Designing an antibody Fv against a 2Fe-2S protein

The target is a 2Fe-2S iron-sulfur cluster-binding protein from Algiphilus sp., possibly one domain of it: MGKVIFIEADGNSRCLEAAEGQNLMQCAVDHLLPGIAGDCGGCCSCATCHAYVDPGWLAAAGVAGEEEQLMIEGAIEPQPNSRLLCQITMSKALDGVVIHLPEPAL

The starting Fv, its heavy and light chains each numbered sequentially: VH: QVQLQQSGDDLVKPGASVKLSCKASGYTFTYYSMDWIKQRPGQGLEWIGRIEILIRRIYYNEIFKGKATLTVDISSSTAYIQLSSLSSEDSAVYFCARGVSPTMGLDYWGQGTSVTVSS VL: DIQMTQSPASLSASVGETVTITCRTSGDNDFFLAWYQQKQGKSPQLLVYNADKLEDGVPSRFSGSGSVTQYTLKISSLQPEDFGNYYCQHTLGMILTFGGGTKVEIK

Predicted starting complex, target first:
Amino acid sequence: MGKVIFIEADGNSRCLEAAEGQNLMQCAVDHLLPGIAGDCGGCCSCATCHAYVDPGWLAAAGVAGEEEQLMIEGAIEPQPNSRLLCQITMSKALDGVVIHLPEPAL
Amino acid sequence: QVQLQQSGDDLVKPGASVKLSCKASGYTFTYYSMDWIKQRPGQGLEWIGRIEILIRRIYYNEIFKGKATLTVDISSSTAYIQLSSLSSEDSAVYFCARGVSPTMGLDYWGQGTSVTVSS
Amino acid sequence: DIQMTQSPASLSASVGETVTITCRTSGDNDFFLAWYQQKQGKSPQLLVYNADKLEDGVPSRFSGSGSVTQYTLKISSLQPEDFGNYYCQHTLGMILTFGGGTKVEIK
């Protein structure tokens, strides 16, 4: 188990637990967090699980692959720390990871 | 070597505004937060606000909304705080400090800038 | 909104003694707490983050512990350079709150 700290766009936070091997999109959707829809179920074919990895956690989260980068370019307000949460899997190295959620879509 | 160099002390009149600076060096400026903290003489620490530079989000302590305005100039790696409508309650030392992540502390602090409001 | 109570407000101790400073919060979902040392006329220095993680370069005689609503900073075997002010700092989301401080004086 590892902790994931989700920061909503207004600065409110939720500290949730994810099992090792669980992707962070599923953790967010299971807890009904705003701004994460997960429409494609984690197959990396949409950008509805776009979020920002806190800069202090970029090394642990790893680099987005080429296919993920292309999907991120379609997200609203992509930044250098943008990732798709379905592509980030909980591990011991990510225990305590901070994820900033985008503004909720309509 | 991480350094946060703050602007020099100011003596200002009531009702004026002042803008203090904090120049960062020795690290990638945008990958850390910049926080501002007030300390009145003989008193404790009071958090003013934080700017998350990379995602361009600013968070304020509610009591400083309308008093303090936080900005950054990324090209010069400099953070600013502007204090408006100064009164004697604003006389204090103001620190800038950087944060690695919201769950980690403020690991480097500037030397502080003393603001004195006198008539 | 997080209410923070740091205790004691001051304490006197001799070199070699062990002291404990306590920080209590009103929130039950906040697990992030840091401790700082501030010597007179100086900037604060981070000692402990995330409740129990020692910042690099901080002597091992400092330790943090606690969870949920009660956190402690323990200084084992006080040294002359440890006298000064100590502050806890709690984070709820993106909002930081400092405790009222504890002055540690030489007895």

Every structure and binding outcome here is a computed prediction, and nothing was measured.

The first trial makes heavy Y59V, light L92T and light G93L. Tyr59 rests on target Asp10 and Gly11, Leu92 grazes target Ser13, and Gly93's backbone hydrogen-bonds to that serine. How does this change affinity? It probably lowers it. The binder sits differently and none of the three keeps a steady contact, suggesting that the ring or the glycine helps set the pose.

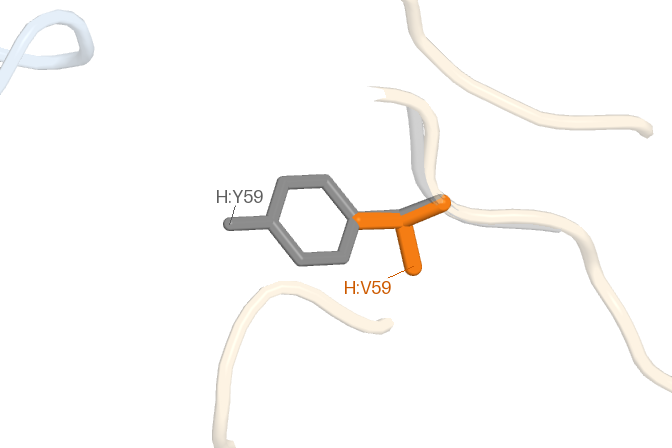
Heavy Y59V, with the old binder laid onto the new pose and no target residue near enough to draw; close-ups show old side chains gray, new ones orange and target residues blue. These views use one predicted model apiece and draw its polar contacts as dashes; the text goes by what most predictions agree on, which may be fewer bonds.

Next come heavy E52L, I55L and V100L. Glu52 lies near target Asp54, Ile55 packs against target Tyr52 and His100, and Val100 brushes target Asp54 and Gly56. True or false: predicted binding weakens? False; it improves, and this becomes the current lead. Leu52 grazes target His100, Leu55 keeps both partners, and Leu100 settles against target Gly56. Relieving the repulsion between two acids plausibly helps, as may the closer packing.

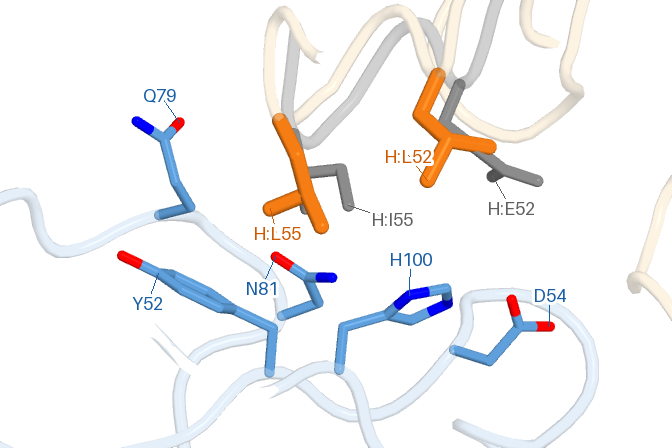
Heavy I55L and E52L beside target Tyr52, Asp54 and His100.

Are heavy R56I, Y59W and L100E likely to make the binder stickier? Arg56 has no steady partner, Tyr59 packs on target Asp10 and Gly11 and now hydrogen-bonds to target Ala9's backbone, and Leu100 covers target Gly56. No, likely less sticky. Ile56 stays unengaged, Trp59 bonds to Asp10's backbone instead, and Glu100 only skims target Asp54 and Gly56. Placing an acid near Asp54 may bring repulsion back.

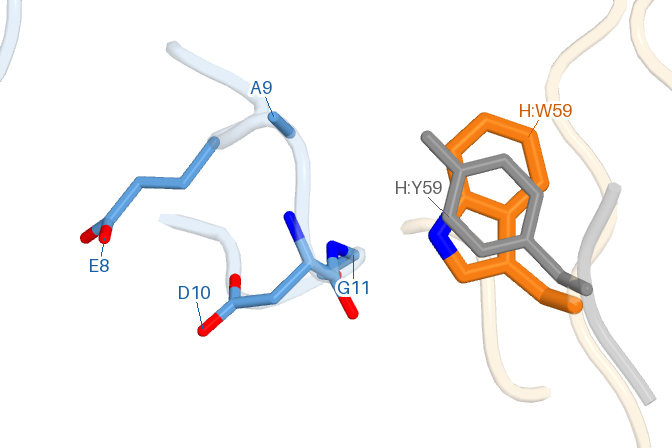
Heavy Y59W with target Ala9, Asp10 and Gly11.

Do heavy L52D, heavy S101T and light M94A undermine the current lead? Leu52 grazes target His100, Ser101 hydrogen-bonds to target Asp54, and Met94 packs on target Ile7 and Gly11, bonding backbone to backbone with the latter. Yes, predicted binding falls. Thr101 and Ala94 keep the hydrogen bonds, but the Ile7 contact goes. Asp52 still grazes His100 and returns negative charge to the neighborhood of target Asp54, a possible cost.

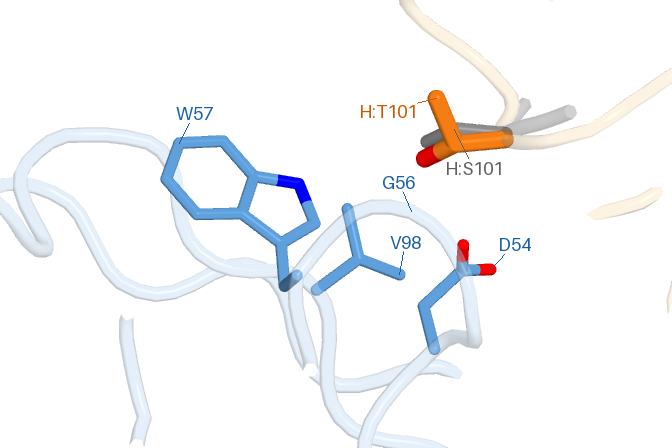
Heavy S101T with target Asp54, Gly56 and Trp57.

How do heavy L52A, R57G and Y59K change affinity? Leu52 skims target His100, Arg57 lies on target Ala9 and hydrogen-bonds to target Leu101's backbone, and Tyr59 holds the target's Ala9 to Gly11 loop. They probably lower it sharply. No reliable pose emerges, perhaps because two anchors go at once.

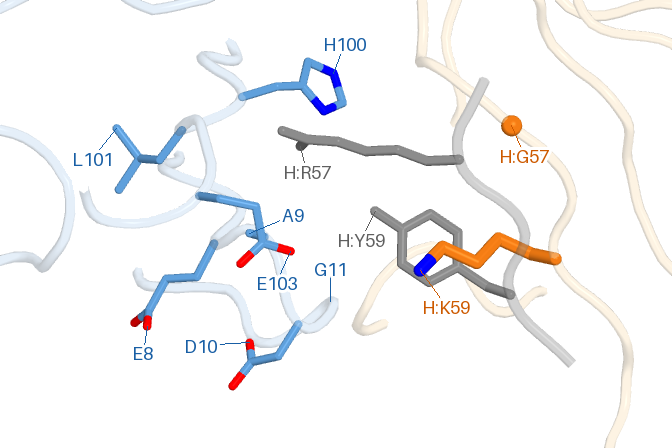
Heavy R57G and Y59K near target Ala9, Asp10, Gly11 and Leu101.

Consider heavy Y31S, Y59F and L100Y, where Tyr31 rests on target Pro55, Tyr59 bonds to target Ala9, and Leu100 meets target Gly56. True or false: the binder is expected to bind less well? True. Ser31 scarcely reaches Pro55, and Phe59 keeps its packing but lacks the hydroxyl for the Ala9 bond. These losses seem to outweigh Tyr100's new bond to Gly56's backbone.

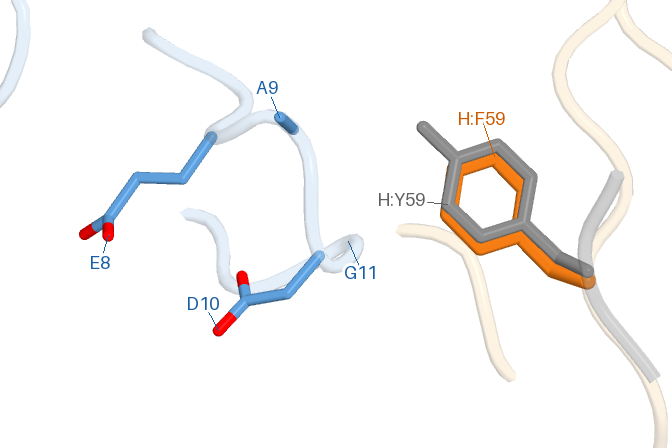
Heavy Y59F beside target Ala9, Asp10 and Gly11.

Would heavy L52H, L55Y and P102I make the binder stickier? Both leucines touch target His100, Leu55 also meets target Tyr52, and Pro102 sits against target Ile7 and Val98. No, likely far less sticky. The complex cannot be modelled with confidence. The new rings may crowd His100, or the loop may need proline's rigidity.

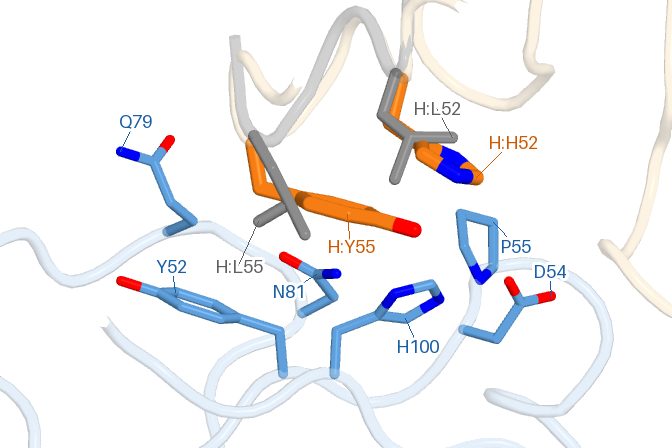
Heavy L55Y and L52H near target Tyr52 and His100.

Do heavy L54H, heavy R57I and light L92T erode the current lead's hold? Leu54 packs against target Pro80 and Asn81, Arg57 bridges target Ala9 and Leu101, and Leu92 brushes target Ser13. Yes, severely, the prediction says. No dependable pose is found. Isoleucine cannot supply arginine's hydrogen bond, and histidine may suit the proline surface less than leucine does.

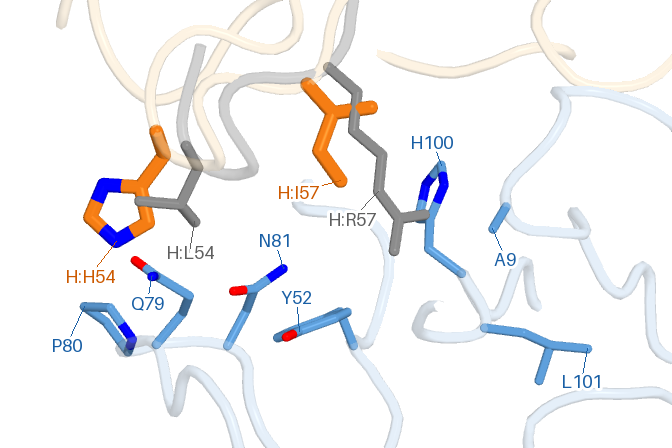
Heavy L54H and R57I near target Ala9, Pro80, Asn81 and Leu101.

What do heavy L55I, light L92I and light M94V do to affinity? Leu55 contacts target Tyr52 and His100, Leu92 grazes target Ser13, and Met94 meets target Ile7 and Gly11. They probably leave it about unchanged. The isoleucines reproduce the old contacts, while Val94 keeps only Ile7. Conservative hydrophobic swaps appear tolerated here, and the lead stays.

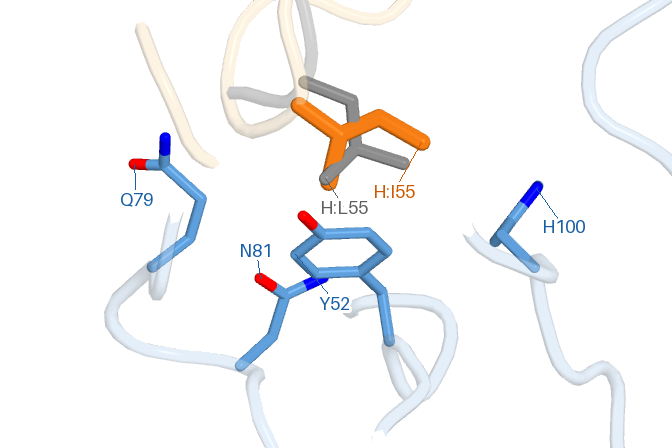
Heavy L55I with target Tyr52 and His100.

Now take heavy L52D, light M94A and light I95R. Leu52 skims target His100, Met94 holds target Ile7 and Gly11, and Ile95 has no steady partner. True or false: modelled binding drops? True. Arg95 gains a hydrogen bond to target Asp10's backbone, but Ala94 hardly reaches its partners and Asp52 still only skims His100. Both trials pairing Asp52 with Ala94 have fared worse, so either could be responsible.

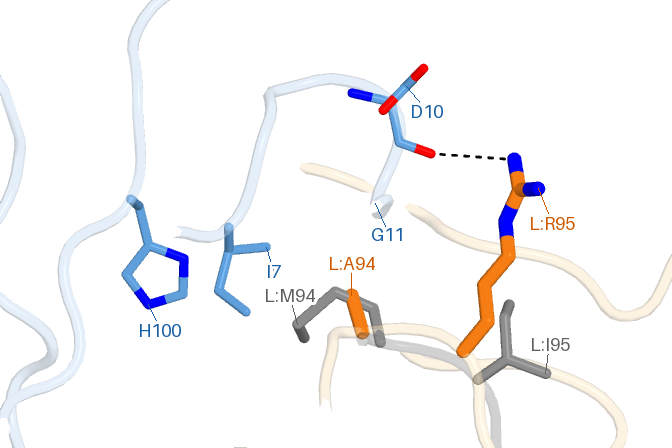
Light M94A and I95R with target Ile7, Asp10 and Gly11.

Are heavy Y31H, R56K and R57Y likely to tighten the grip? Tyr31 lies on target Pro55, Arg56 makes no lasting contact, and Arg57 engages target Ala9 and Leu101. No, it is likely much looser. Again no trustworthy pose forms. All three replacements of Arg57 have ended this way, which points to its long, hydrogen-bonding side chain, though it never changes alone.

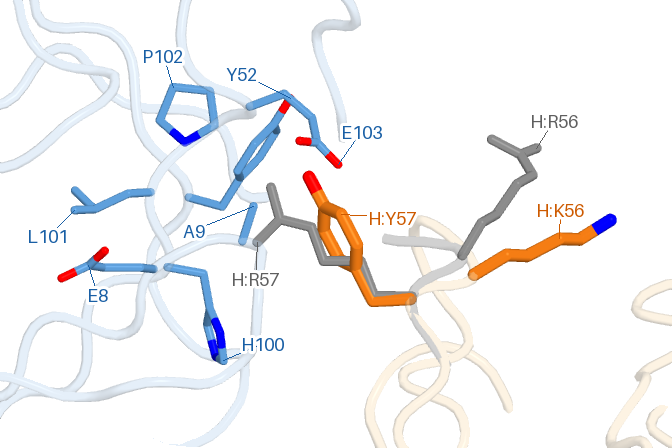
Heavy R57Y and R56K, laid onto the earlier design's pose, near target Ala9, Leu101 and Glu103.

Do heavy S101T, light L92K and light I95R undermine what already works? Ser101 bonds to target Asp54, Leu92 brushes target Ser13, and Ile95 is unengaged. No, they are predicted to build on it, and this becomes the current lead. Thr101 keeps the bond, Lys92 grazes target Gly11, and Arg95 bonds to target Asp10's backbone. That bond and added positive charge near an acidic loop may explain the gain. Thr101 and Arg95 each appeared earlier beside Asp52 and Ala94, which may have masked any benefit.

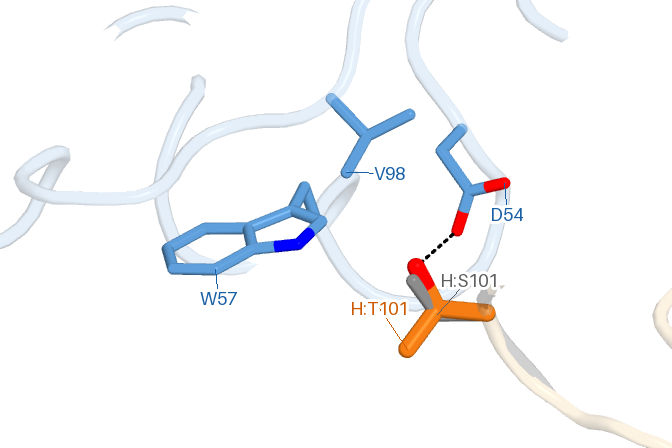
Heavy S101T with target Asp54, Trp57 and Val98.

How do heavy T103G, light E55A and light M94A affect affinity? Thr103 skims target Ile5, Glu55 has no steady contact, and Met94 packs on target Ile7 and Gly11. They probably make little difference, so the lead stays. Gly103 and Ala55 are unengaged, while Ala94 loses Ile7 but keeps the backbone bond to Gly11. Methionine looks dispensable, shifting suspicion for the earlier losses toward heavy Asp52.

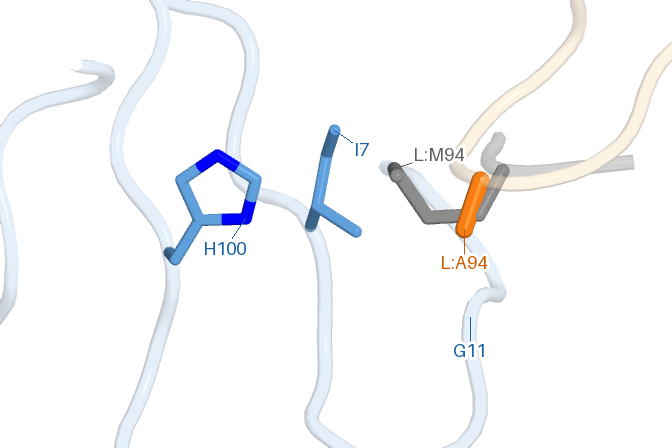
Light M94A with target Ile7, Gly11 and His100.

In heavy L54V, L55V and L100F, the outgoing Leu54 packs on target Pro80 and Asn81, Leu55 on target Tyr52, Gln79 and His100, and Leu100 on target Gly56. True or false: predicted binding falls below the current lead's? True, far below. Val54 trades Pro80 for target Pro55, Val55 retains only Tyr52, and Phe100 still meets Gly56. Valine, one carbon shorter, seems unable to fill this patch.

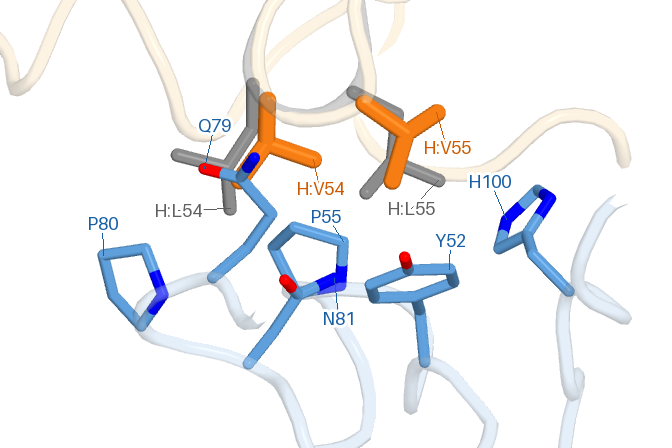
Heavy L54V and L55V among target Tyr52, Gln79, Pro80, Asn81 and His100.

Might heavy Y59N, light F32L and light R95S make the binder stickier? Tyr59 holds the target's Ala9 to Gly11 loop, Phe32 rests on target Ile5, and Arg95 bonds to target Asp10. No, likely less sticky. Asn59 only grazes the loop, and Leu32 and Ser95 lose contact. Light Phe31 takes over at Ile5, so the weakened hold on the loop is the likelier cause.

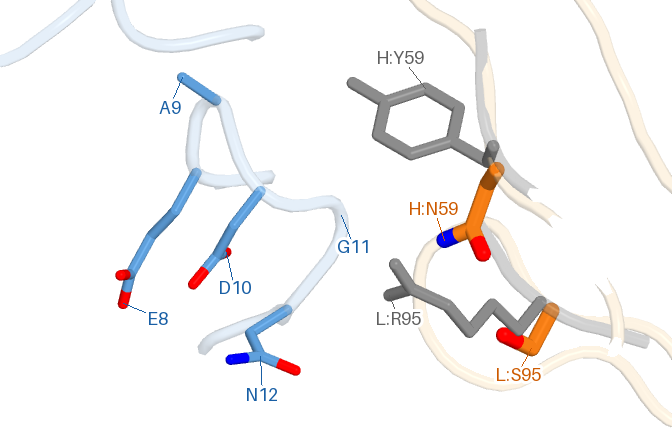
Heavy Y59N and light R95S beside target Ala9, Asp10 and Gly11.

Do light E55A, T91Q and M94A set the current lead back? Only Met94 has steady contacts, with target Ile7 and Gly11. No, the variant is predicted to keep pace, without replacing it. Ala55 and Gln91 stay unengaged, and Ala94 again preserves the Gly11 bond, which needs no long side chain. Light Asp30 and Phe31 replace light Phe32 against target Ile5.

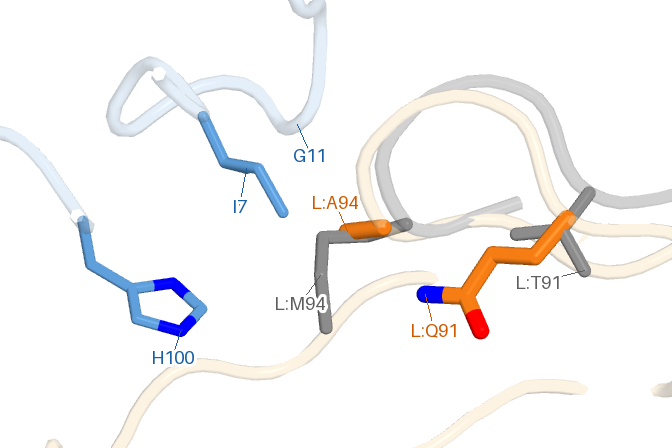
Light M94A and T91Q, with target Ile7, Gly11 and His100.

How do heavy L54D, heavy L55N and light F32M change affinity? The leucines cover target Tyr52, Gln79, Pro80, Asn81 and His100, and Phe32 meets target Ile5. They probably lower it greatly. The pose shifts: Asp54 on the heavy chain just reaches Gln79, Asn55 disengages, and Met32 skims target Val98. Heavy Arg57 swaps its bond to target Leu101 for one to target Ala9 and a salt bridge with target Glu103. Polar side chains apparently cannot replace the leucines' packing.

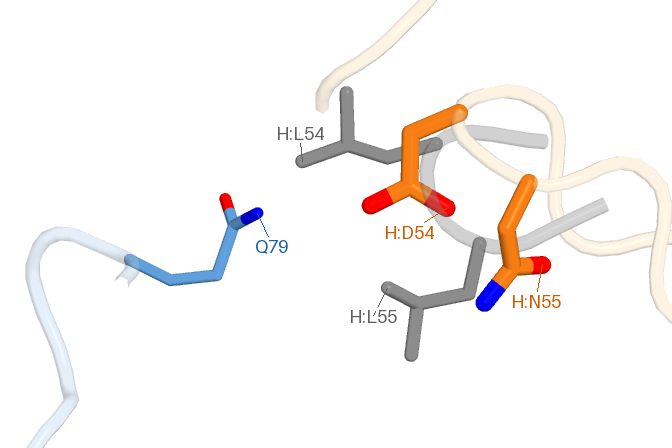
Heavy L55N and L54D near target Gln79, with the old binder laid onto the new pose.

Take heavy T103V, heavy M104L and light M94A. Thr103 grazes target Ile5, Met104 has no steady partner, and Met94 contacts target Ile7 and Gly11. True or false: weaker binding is expected? True. Val103 and Leu104 make no lasting contact, and Ala94 keeps its Gly11 bond. The interface closely resembles that of the neutral T103G trial, so contacts do not explain the drop.

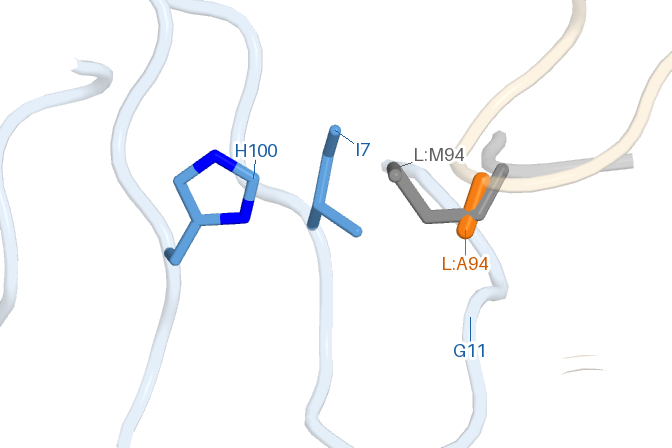
Light M94A beside target Ile7, Gly11 and His100.

The best design carries heavy E52L, I55L, V100L and S101T with light L92K and I95R. It has a confidently modelled interface and is predicted to bind far better than the start: VH: QVQLQQSGDDLVKPGASVKLSCKASGYTFTYYSMDWIKQRPGQGLEWIGRILILLRRIYYNEIFKGKATLTVDISSSTAYIQLSSLSSEDSAVYFCARGLTPTMGLDYWGQGTSVTVSS VL: DIQMTQSPASLSASVGETVTITCRTSGDNDFFLAWYQQKQGKSPQLLVYNADKLEDGVPSRFSGSGSVTQYTLKISSLQPEDFGNYYCQHTKGMRLTFGGGTKVEIK

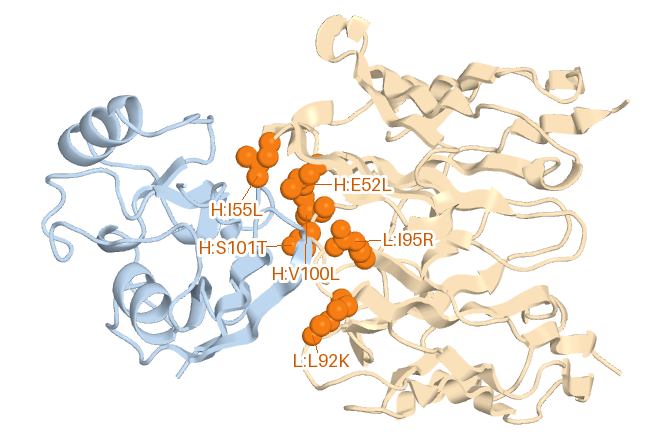
The final complex, target pale blue and binder pale orange, with side chains that differ from the start as orange spheres.

Although no change was tested alone, the predictions favor a hydrophobic patch flanked by hydrogen bonds to the target's backbone. Heavy 54 suits leucine against target Pro80 and Asn81, and heavy 55 leucine or isoleucine against target Tyr52 and His100. Heavy Arg57, heavy Tyr59 and light Arg95 bond to the backbones of target Leu101, Ala9 and Asp10 respectively. Light Gly93 and light 94 bond through their own backbones to target Ser13 and Gly11, with methionine optional at 94.

Around target Asp54, the predictions favor leucines at heavy 52 and 100 and a hydroxyl at heavy 101, with heavy Tyr31 on target Pro55 and heavy Pro102 on target Val98. They disfavor acids at heavy 52 or 100, shorter or polar residues at heavy 54 and 55, and any of the tried replacements for heavy Arg57 or Tyr59.